# Editing an antibody Fv against a MerR family regulator

Covering a protein surface that mixes charged and hydrophobic groups is a problem of balance: burying nonpolar side chains is favorable, but nearby charges lose their water and need replacement partners. The target here, a MerR family transcriptional regulator from Nitrospirota or possibly one domain of it, presents such a surface. Its largely helical site places aspartates beside aromatic rings, with aliphatic and basic residues on the flanks.

Target sequence: MEDSIPKQLGPKEICGLLNLSHRQLDYWVLIGVVRPILEPHGKKVFKRFTDDDFYFLKEVKALTDEGFLVSKAAQKVRESWSKRIRQNGQEESAK

Starting Fv: VH: QVQLVQSGAEVKKPGSSVKVSCKASGYDFNRGGTNWVRQAPGQGLEWMGRVSAFLGTADYAEKFKKRVTITADKSTSTAYMELSSLRSEDTAVYYCARAIMPGSPFAYWGQGTLVTVSS VL: EIVLTQSPDFQSVTPKEKVTITCSANSALEEVYWYQQKPDQSPKLWVHGTSNLVSGVPSRFSGSGSGTDFTLTINSLEAEDAATYYCHHEYNGRHTFGGGTKVEIK

A model of the two together, with the target as the first chain:
Amino acid sequence: MEDSIPKQLGPKEICGLLNLSHRQLDYWVLIGVVRPILEPHGKKVFKRFTDDDFYFLKEVKALTDEGFLVSKAAQKVRESWSKRIRQNGQEESAK
Amino acid sequence: QVQLVQSGAEVKKPGSSVKVSCKASGYDFNRGGTNWVRQAPGQGLEWMGRVSAFLGTADYAEKFKKRVTITADKSTSTAYMELSSLRSEDTAVYYCARAIMPGSPFAYWGQGTLVTVSS
Amino acid sequence: EIVLTQSPDFQSVTPKEKVTITCSANSALEEVYWYQQKPDQSPKLWVHGTSNLVSGVPSRFSGSGSGTDFTLTINSLEAEDAATYYCHHEYNGRHTFGGGTKVEIK
């Protein structure tokens, strides 16, 4: 199981894991939904996504599958994450 | 409830290594990374690196890259930070920290582990 | 590499007076986070997304800023606010902290 988990997340791994086309992912990068690390290798530039990027894109993909435009989906995911940060802080403060 | 419980304080000699543990509970250990942050006495916070239990990979701050190894054990939900070739300036409190969600700030911190390096 | 510079390093302030803490970055950032740390304690998340107070943080605190300049403000200092405050930025899983600002009651 661990041997089949990817060591790095490039566009191929993201597209395979999330059932995205390369065109969809390229567009999402272009419009700033996600910003991968750019790694030069000779004359090519490789994109690398973090595990945080993967989980964010997974939630965005779920909303676009429901019919939301990707920019709206990304906004909703970011808002959802922000709410959970606030709620957990409240629980820590014991109010 | 999310908890991060660290191993106890250690006193080490220069040139040796220390391995600090951080046992996590109350969340899916594969989501997000476990980060290590240190604080020398009277000094600020310094990020050392993180490990992804999902990917099995670590990213390190350049300052520590040659001396630190950060690992995760999924079966025990425990992250480890090992710092080698210890010097007196490595005396610090070492924290593990996690975000509530991937890509968010550190909402949860371990209690800290004091590592003292003295001759 | 992102560098966060906090100012001032230290403030001693009369109770009920305003405290202003700045965090300046060497390039534009989308947002910063703020932490409060009291002696012998772990840091506590205080402000996220530049301006959003964590639940339970008193309303006398506010965060603001954009681009390269961010501010944490305490509009009327209380004794319990004496602490060290850190700004923090995250990008692609990498993290940077400001040097901290220690606030004391005069």
């Amino acid at each position: 199981m661990e041997d089949s988990i990817p060591k790095q997340l490039g566009p191929k791994e993201i597209c395979g894991l999330l059932n995205l086309s390369h065109r969809q992912l390229d567009y999402w990068v272009l419009i700033g939904v996600v910003r991968p690390i750019l790694e030069p290798h000779g004359k090519k530039v490789f994109k690398r996504f973090t595990d945080d990027d993967f989980y964010f894109l997974k939630e965005v993909k779920a909303l676009t599958d429901e019919g939301f435009l990707v920019s709206k989906a990304a906004q909703k995911v970011r808002e959802s994450w922000s709410k959970r940060i606030r709620q957990n802080g409240q629980e820590e403060s014991a109010k | 409830q999310v908890q991060l419980v660290q191993s106890g304080a250690e006193v080490k000699k220069p040139g040796s290594s220390v391995k600090v543990s951080c046992k996590a509970s109350g969340y899916d250990f594969n989501r997000g990374g476990t980060n290590w942050v240190r604080q020398a006495p009277g000094q600020g916070l310094e990020w050392m690196g993180r490990v992804s239990a999902f990917l099995g990979t670590a990213d390190y701050a350049e300052k520590f890259k040659k001396r630190v190894t950060i690992t995760a054990d999924k079966s025990t939900s425990t992250a480890y930070m090992e710092l080698s070739s210890l010097r007196s300036e490595d005396t610090a409190v070492y924290y593990c920290a996690r975000a509530i969600m991937p890509g968010s700030p550190f909402a949860y911190w371990g209690q800290g582990t004091l590592v003292t390096v003295s001759s | 590499e992102i560098v966060l510079t906090q100012s001032p390093d230290f403030q001693s302030v009369t109770p009920k007076e305003k405290v202003t803490i700045t965090c300046s970055a060497n390039s534009a950032l989308e947002e910063v986070y703020w932490y409060q740390q009291k002696p012998d304690q772990s840091p506590k998340l205080w402000v996220h997304g530049t301006s959003n107070l964590v639940s339970g943080v008193p309303s006398r605190f506010s965060g603001s800023g954009s681009g390269t300049d961010f501010t944490l403000t305490i509009n009327s200092l209380e004794a319990e606010d004496a602490a060290t405050y850190y700004c923090h930025h995250e990008y692609n899983g990498r993290h940077t902290f400001g040097g901290g600002t220690k606030v004391e009651i005069k």

All structures, and all judgments of whether an edit strengthens, weakens or preserves binding, come from computation rather than measurement. Numbering is sequential along each chain. Binder residues carry the prefix VH or VL, and each trial edits the incumbent, the best design up to that point.

## Trial 1

If VH Arg31→Tyr, Ser52→Asp and Phe54→Asp were made together, binding would probably be compromised. In the starting design, VH Arg31 lies against target Tyr55 and pairs with Glu59, VH Ser52 hydrogen-bonds to target Asp51, and VH Phe54 meets the target's own Phe54. The variant has no reliable pose. Losing a ring while adding acids near an aspartate may be costly, but the edits cannot be separated.

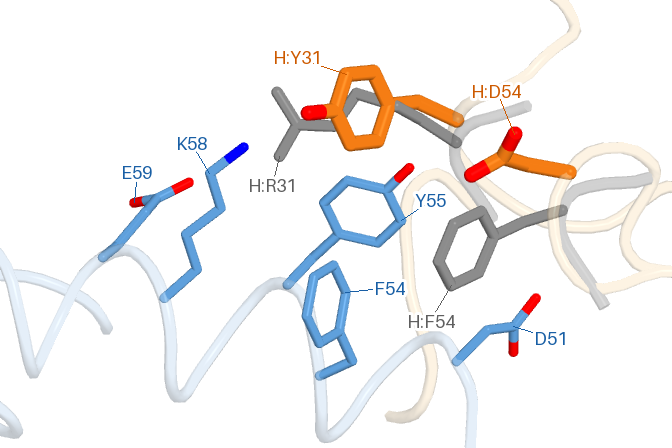
VH Arg31→Tyr and Phe54→Asp are laid onto the earlier pose near target Phe54, Tyr55 and Glu59, with old side chains gray, new ones orange and target residues blue. Throughout, dashed lines are the polar contacts of just the one model drawn; the text goes by what most predictions agree on, which may be fewer bonds.

## Trial 2

Binding under VH Arg31→Ile, VH Ile100→Ala and VL Val54→Ala is predicted to be impaired. Isoleucine cannot reproduce the salt bridge to target Glu59, and alanine offers less surface than VH Ile100, which rests on target Arg84 and Ile85. VL Val54 has no stable contact to lose. Either VH edit could be responsible, although the variant's placement is too uncertain to tell.

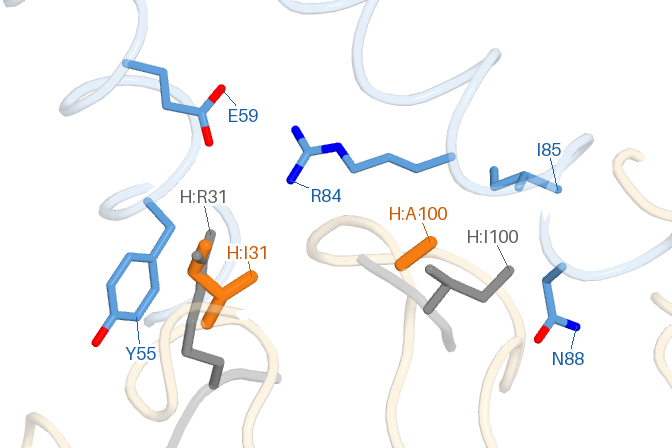
VH Arg31→Ile and Ile100→Ala are shown with target Tyr55, Glu59, Arg84 and Ile85.

## Trial 3

The form carrying VH Asn30→Leu, VH Gly32→Ala and VL Tyr91→Phe is expected to grip the target less tightly. The original residues only graze target Tyr55, Asp52 and Arg35, respectively. These marginal contacts do not explain the loss, and no dependable pose emerges.

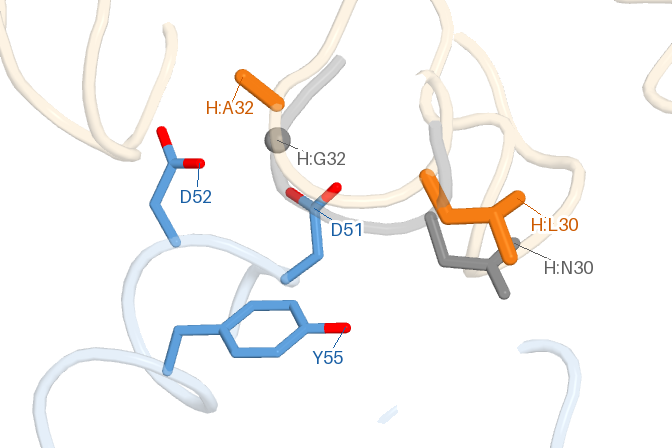
VH Asn30→Leu and Gly32→Ala are shown with target Asp51, Asp52 and Tyr55.

## Trial 4

The variant with VL Asn52→Ser, Ser55→Leu and Tyr91→Thr is predicted to engage the target about as strongly as the incumbent, which is retained. VL Asn52 and Tyr91 merely brush the target, while VL Ser55 hydrogen-bonds to the backbone of target Arg86. The new contacts are unresolved, but the outcome suggests that these peripheral side chains contribute little.

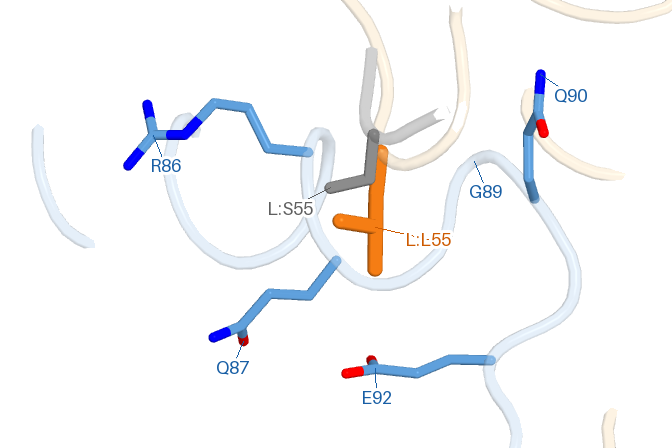
VL Ser55→Leu is shown with target Arg86, Gln87 and Gln90.

## Trial 5

With VH Ser52→His, VH Tyr108→Arg and VL His48→Arg, binding would probably weaken. The edits replace the small hydrogen-bonding partner of target Asp51, a ring that skims target Asn88, and a framework histidine lying against target Ser82 and Ile85. Arginines may be unwelcome near a helix bearing target Arg84 and Arg86, though there is no trustworthy pose to confirm this.

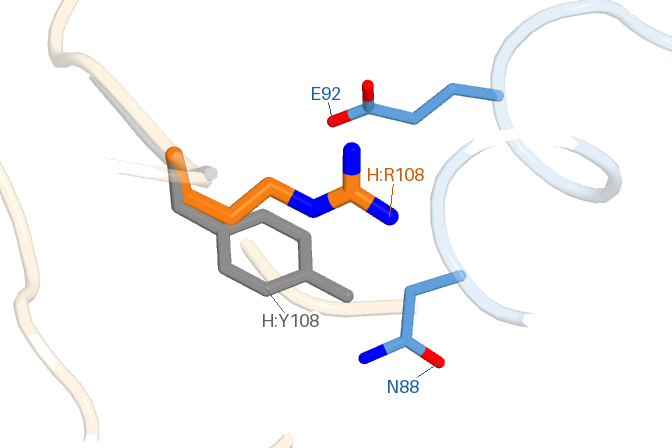
VH Tyr108→Arg is laid onto the earlier pose beside target Asn88 and Glu92.

## Trial 6

Binding under VH Arg50→Asn alone is computed to be impaired. This CDR-H2 arginine forms salt bridges with target Asp51 and Asp52, and the shorter, neutral asparagine can replace neither. Although the variant cannot be placed with confidence, the single edit points to a need for positive charge opposite these aspartates.

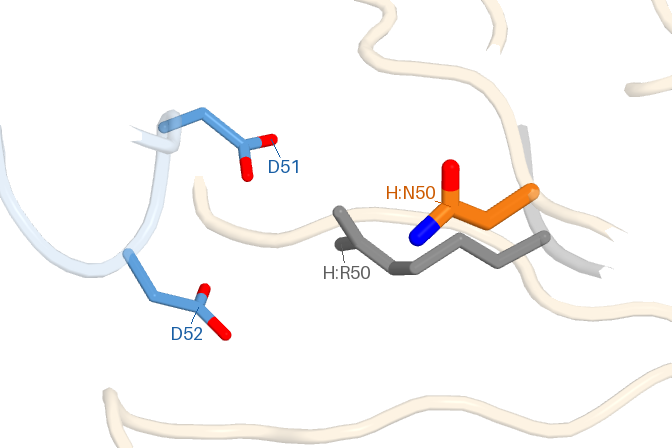
VH Arg50→Asn is shown with target Asp51 and Asp52.

## Trial 7

The form with VH Gly33→Phe, VH Ser52→Asp and VL Tyr91→Phe is predicted to hold the target less tightly. VH Gly33 sits at the edge of contact with target Asp51, the partner of VH Ser52, while VL Tyr91 is peripheral. A phenyl ring replacing glycine could crowd this polar region, but the binding geometry remains undetermined.

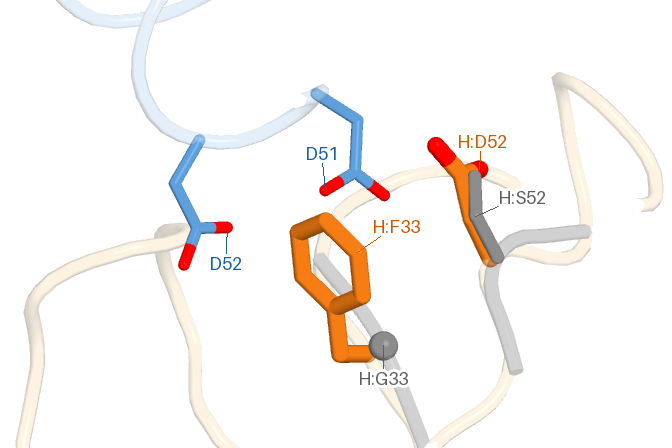
VH Ser52→Asp and Gly33→Phe are laid onto the earlier pose near target Asp51 and Asp52.

## Trial 8

The VH Ser52→Asp variant is predicted to engage the target more strongly than the incumbent, and replaces it. The serine's hydrogen bond to target Asp51 is lost, and the new carboxylate sits close to that like charge. However, the pose shifts, and VH Asp52 packs against target Tyr55 and hydrogen-bonds to it. VH Leu55 leaves target Leu9 and gains Phe54 and Tyr55.

Better contact with the aromatic patch apparently outweighs the repulsion. The same edit appears in trials 1 and 7, so those losses probably arise from its companions or from the combinations.

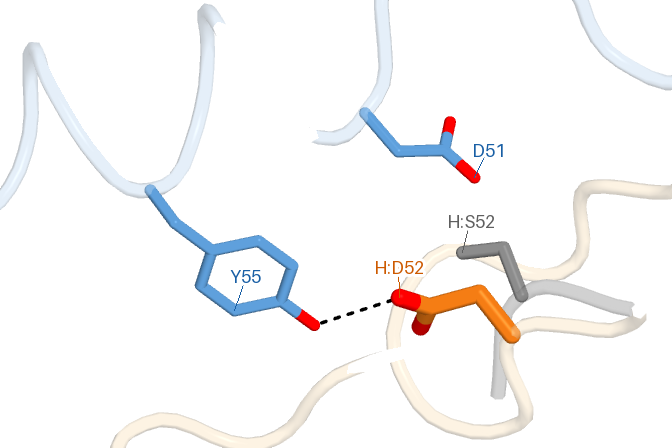
VH Ser52→Asp is shown with target Asp51 and Tyr55, with the old binder laid onto the new pose.

## Trial 9

If VH Leu55→Trp, Thr57→Asn and Ala107→Thr were made, binding would probably be severely compromised. VH Leu55 fits against target Asp51, Phe54 and Tyr55, VH Thr57 against target Lys7, and VH Ala107 against target Asn88. An indole may be too large for the leucine's place, but all three side chains grow and no credible pose identifies the cause.

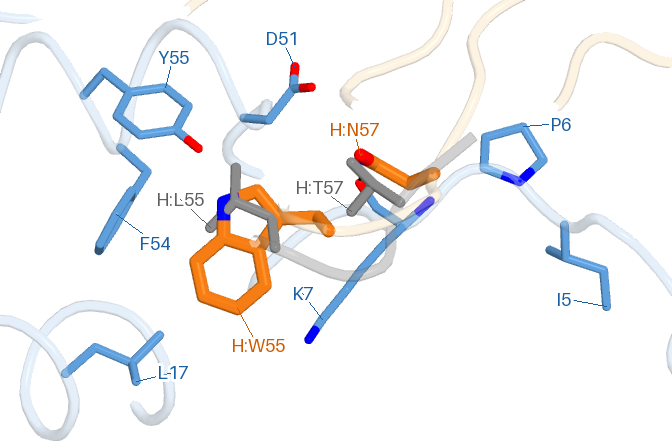
VH Leu55→Trp and Thr57→Asn are shown with target Lys7, Asp51, Phe54 and Tyr55.

## Trial 10

Binding under VH Gly103→Phe alone is predicted to be impaired. The glycine, in CDR-H3, makes a backbone hydrogen bond to target Asp52. The variant lacks a well-defined pose, so one can only infer that the loop, with its present neighbors, does not readily accommodate the ring.

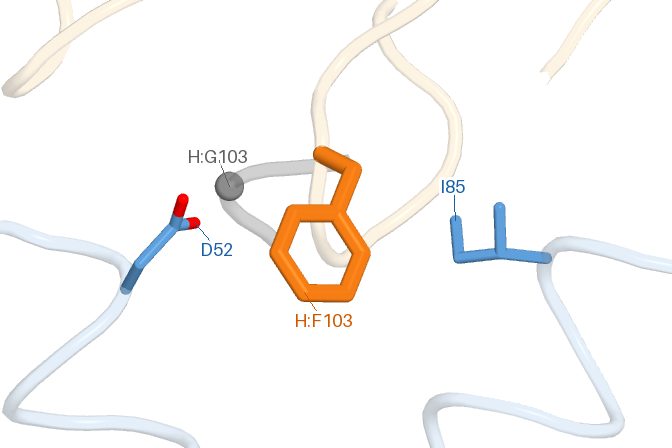
VH Gly103→Phe is shown with target Asp52 and Ile85.

## Trial 11

The VL Asn92→Val form is expected to grip the target less tightly. Valine keeps the CDR-L3 contact with target Ile37 and adds Thr50, while VH Leu55 regains target Leu9. The contacts do not account for the decline, a reminder that additional packing need not improve a design.

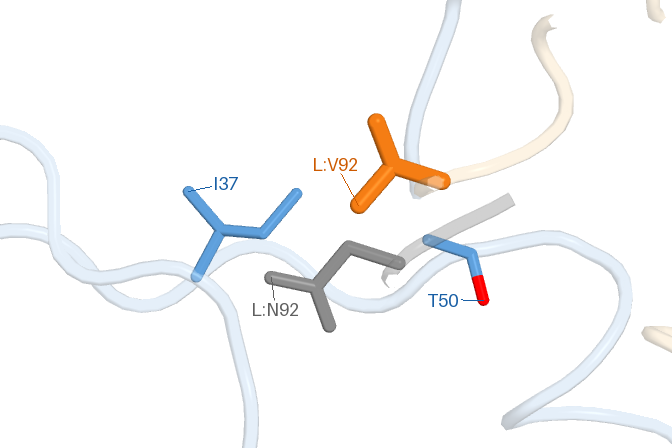
VL Asn92→Val is shown with target Ile37 and Thr50.

## Trial 12

The variant combining VH Arg31→Tyr, Ala99→Lys and Gly103→Phe is predicted to engage the target far more strongly, and becomes the incumbent. VH Arg31 by now only rests on target Tyr55; tyrosine keeps that contact and hydrogen-bonds to target Glu59. VH Lys99 forms a salt bridge with target Asp52 where alanine had no steady contact. VH Phe103 retains the backbone bond to that aspartate and packs against it and against target Phe56 and Trp81.

As the pose shifts, VH Met101 gains target Ile85, VH Ile100 loses target Arg84, and VL Ser55 loses its backbone bond to target Arg86. Because the phenylalanine is unfavorable alone, its fit probably depends on its partners. Lysine may compensate the aspartate that the ring helps to cover, but no edit can be credited individually.

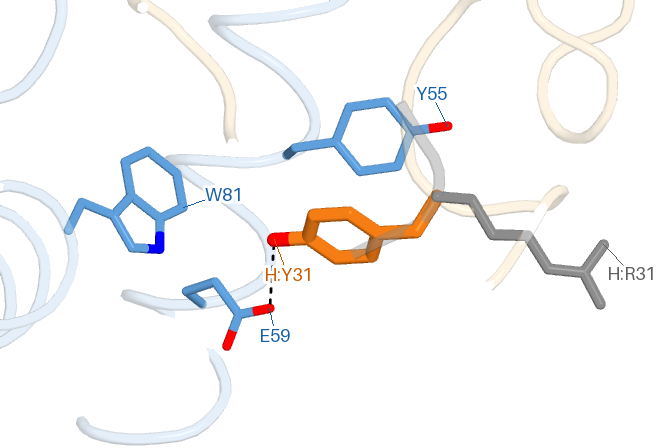
VH Arg31→Tyr is shown with target Tyr55, Glu59 and Trp81.

## Trial 13

With VH Lys99→Arg, VL Asn92→Glu and VL Gly93→Arg, binding would probably be much weaker. VH Arg99 preserves the salt bridge to target Asp52, and VL Glu92 still touches target Ile37. VL Arg93 packs against target Thr50, which glycine only grazed, and pairs with target Asp51. These contacts leave the loss unexplained, though the shifted pose may reflect strain from replacing a loop glycine.

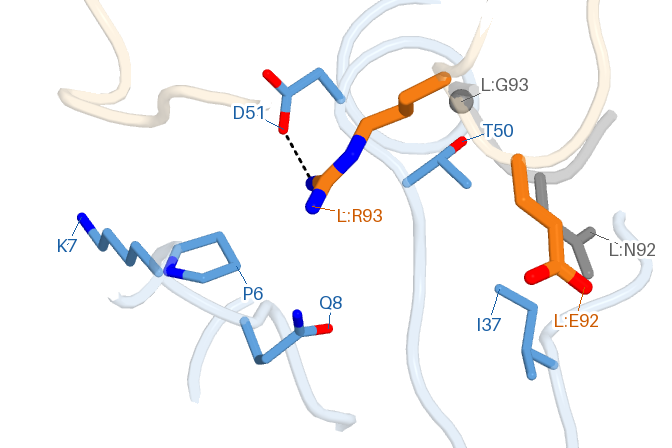
VL Gly93→Arg and Asn92→Glu are shown with target Ile37, Thr50 and Asp51.

## Trial 14

Binding under VH Gly32→Arg, VH Arg50→Gln and VL Val54→Ile is computed to be impaired. The backbone hydrogen bond from VH position 32 to target Tyr55 disappears, as does the salt bridge from VH position 50 to target Asp51. In the shifted pose, VH Tyr31 also loses its bond to target Glu59, while VL position 54 stays marginal. The outcome agrees with trial 6 on the value of VH Arg50, without isolating it.

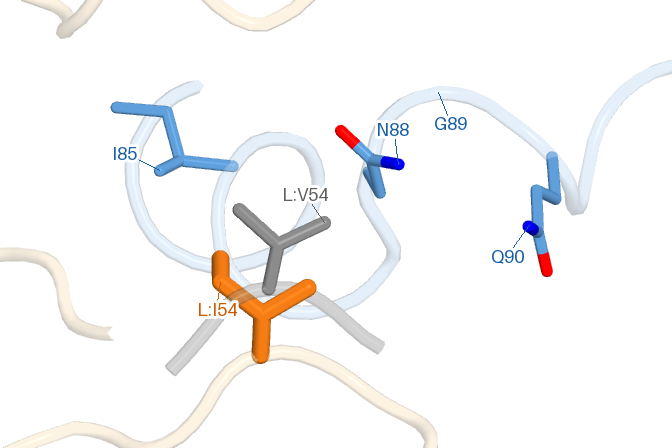
VL Val54→Ile is shown with target Ile85, Asn88 and Gly89.

## Trial 15

The form with VH Leu55→Met, Ala58→Pro and Tyr108→Arg is predicted to grip the target far less tightly. VH Met55 keeps target Leu9, Asp51 and Phe54 but loses Tyr55, and VH Pro58 makes no steady contact. The pose shifts, breaking the hydrogen bonds from VH Tyr31, Gly32 and Thr57 to target Glu59, Tyr55 and Asp51, respectively.

New bonds form at the edges, from VH Arg108, VH Thr57 and VL Ser55 to target Asn88, Lys7 and Arg86. They appear to be poor compensation for a disrupted center.

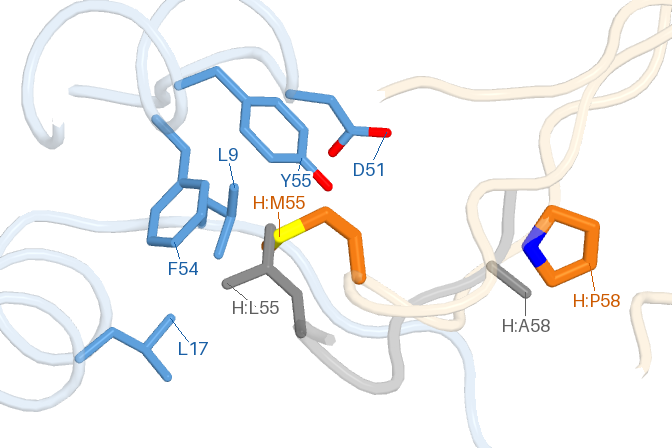
VH Leu55→Met and Ala58→Pro are shown with target Leu9, Asp51, Phe54 and Tyr55.

## Trial 16

The variant with VH Tyr31→Phe, Phe54→Arg and Thr57→His is expected to engage the target much less strongly than the incumbent, and it adopts a different pose. VH Phe31 touches target Tyr55 and Trp81 but has no hydroxyl for Glu59. VH Arg54 abandons target Phe54 for Glu2, Ile5 and a salt bridge with Asp51. VH His57 bonds to the backbone of target Lys7, whereas threonine bonded to Asp51. The added ion pair apparently cannot offset what is given up.

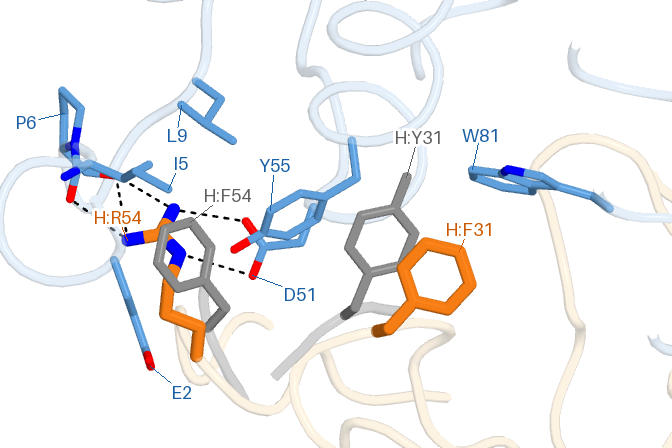
VH Phe54→Arg and Tyr31→Phe are shown with target Ile5, Asp51, Tyr55 and Trp81, with the old binder laid onto the new pose.

## Trial 17

If VH Ile100→Met, VH Met101→Thr and VL Val54→Leu were made, binding would probably be improved, and all three edits are carried forward. Whereas VH Ile100 rests only on target Asn88, methionine also reaches Arg84 and Ile85, and its backbone hydrogen-bonds to Arg84. VH Thr101 keeps target Trp81 and Arg84 while giving up Ile85. VH Tyr31 gains packing against target Glu59, and VL Leu54 has no stable contact. A flexible side chain beside a smaller neighbor plausibly follows this helix better, although the edits are not tested separately.

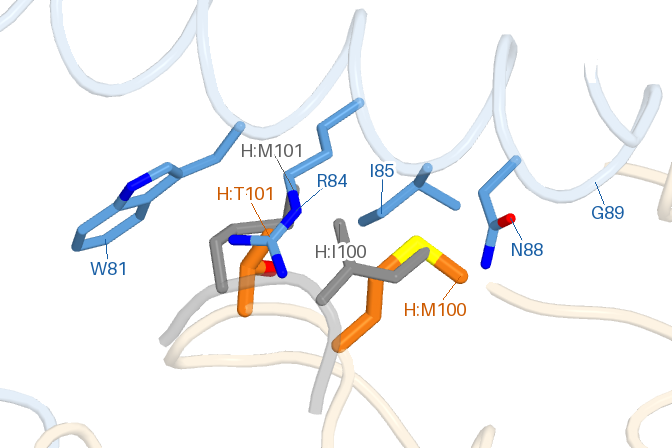
VH Ile100→Met and Met101→Thr are shown with target Trp81, Arg84, Ile85 and Asn88.

## Trial 18

Binding under VH Tyr31→Phe, Phe54→Leu and Thr101→Asn is predicted to be impaired. VH Phe31 loses target Glu59, and VH Leu54 moves from target Phe54 to Tyr55. VH Asn101 bonds to the backbone of target Trp81 and trades Arg84 for Ile85. In the shifted pose, VH Gly32 and Pro102 both lose target Tyr55. As in trial 16, the hydroxyl at VH position 31 and the ring at VH position 54 are removed together, so either or both may matter.

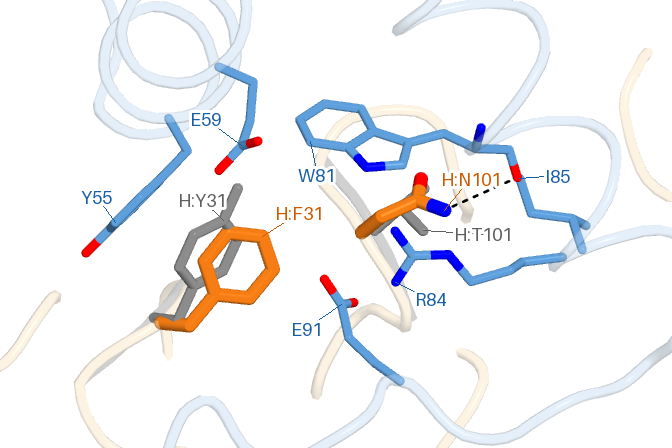
VH Thr101→Asn and Tyr31→Phe are shown with target Tyr55, Glu59, Trp81 and Ile85.

## The resulting design

The best design is that of trial 17, which has a confidently modelled interface and is predicted to bind far better than the starting Fv. It carries VH Arg31→Tyr, Ser52→Asp, Ala99→Lys, Ile100→Met, Met101→Thr and Gly103→Phe, together with VL Val54→Leu.

Final sequence: VH: QVQLVQSGAEVKKPGSSVKVSCKASGYDFNYGGTNWVRQAPGQGLEWMGRVDAFLGTADYAEKFKKRVTITADKSTSTAYMELSSLRSEDTAVYYCARKMTPFSPFAYWGQGTLVTVSS VL: EIVLTQSPDFQSVTPKEKVTITCSANSALEEVYWYQQKPDQSPKLWVHGTSNLLSGVPSRFSGSGSGTDFTLTINSLEAEDAATYYCHHEYNGRHTFGGGTKVEIK

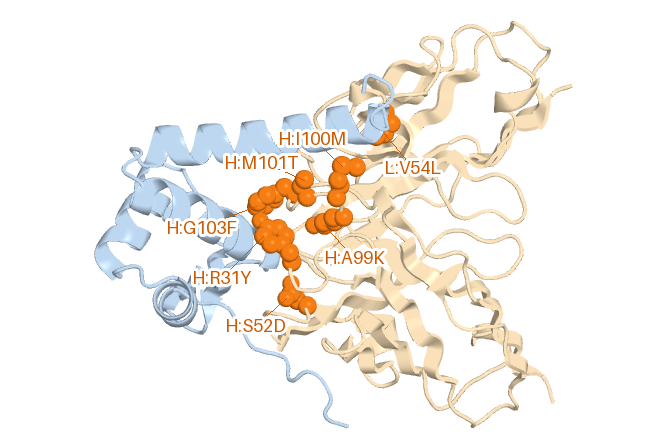
The whole final complex is shown with the target pale blue, the binder pale orange and side chains that differ from the start as orange spheres.

## What the target wants

The predictions favor a VH-dominated interface that pairs the target's aspartates while covering the adjacent aromatic rings. Target Asp51 and Asp52 are served by long cationic side chains, VH Arg50 and Lys99. Target Tyr55 takes hydrogen bonds from VH Asp52 and the backbone of VH Gly32, and Tyr55 and Glu59 together suit a ring with a hydroxyl, VH Tyr31.

For hydrophobic coverage, the predictions favor VH Phe54 and Leu55 against target Phe54, and VH Pro102 and Phe103 around target Trp81. VH Phe103 is favorable only in the company of VH Tyr31 and Lys99. Along target Trp81 to Asn88, flexible VH Met100 and compact VH Thr101 are the preferred pair. VL contributes lightly, with Asn92 preferred to valine beside target Ile37.

The predictions argue against neutralizing VH Arg50 and, less directly, against replacing VH Tyr31, Gly32, Phe54 or Leu55. Extra salt bridges or peripheral hydrogen bonds are not expected to pay when they come with a displaced central fit.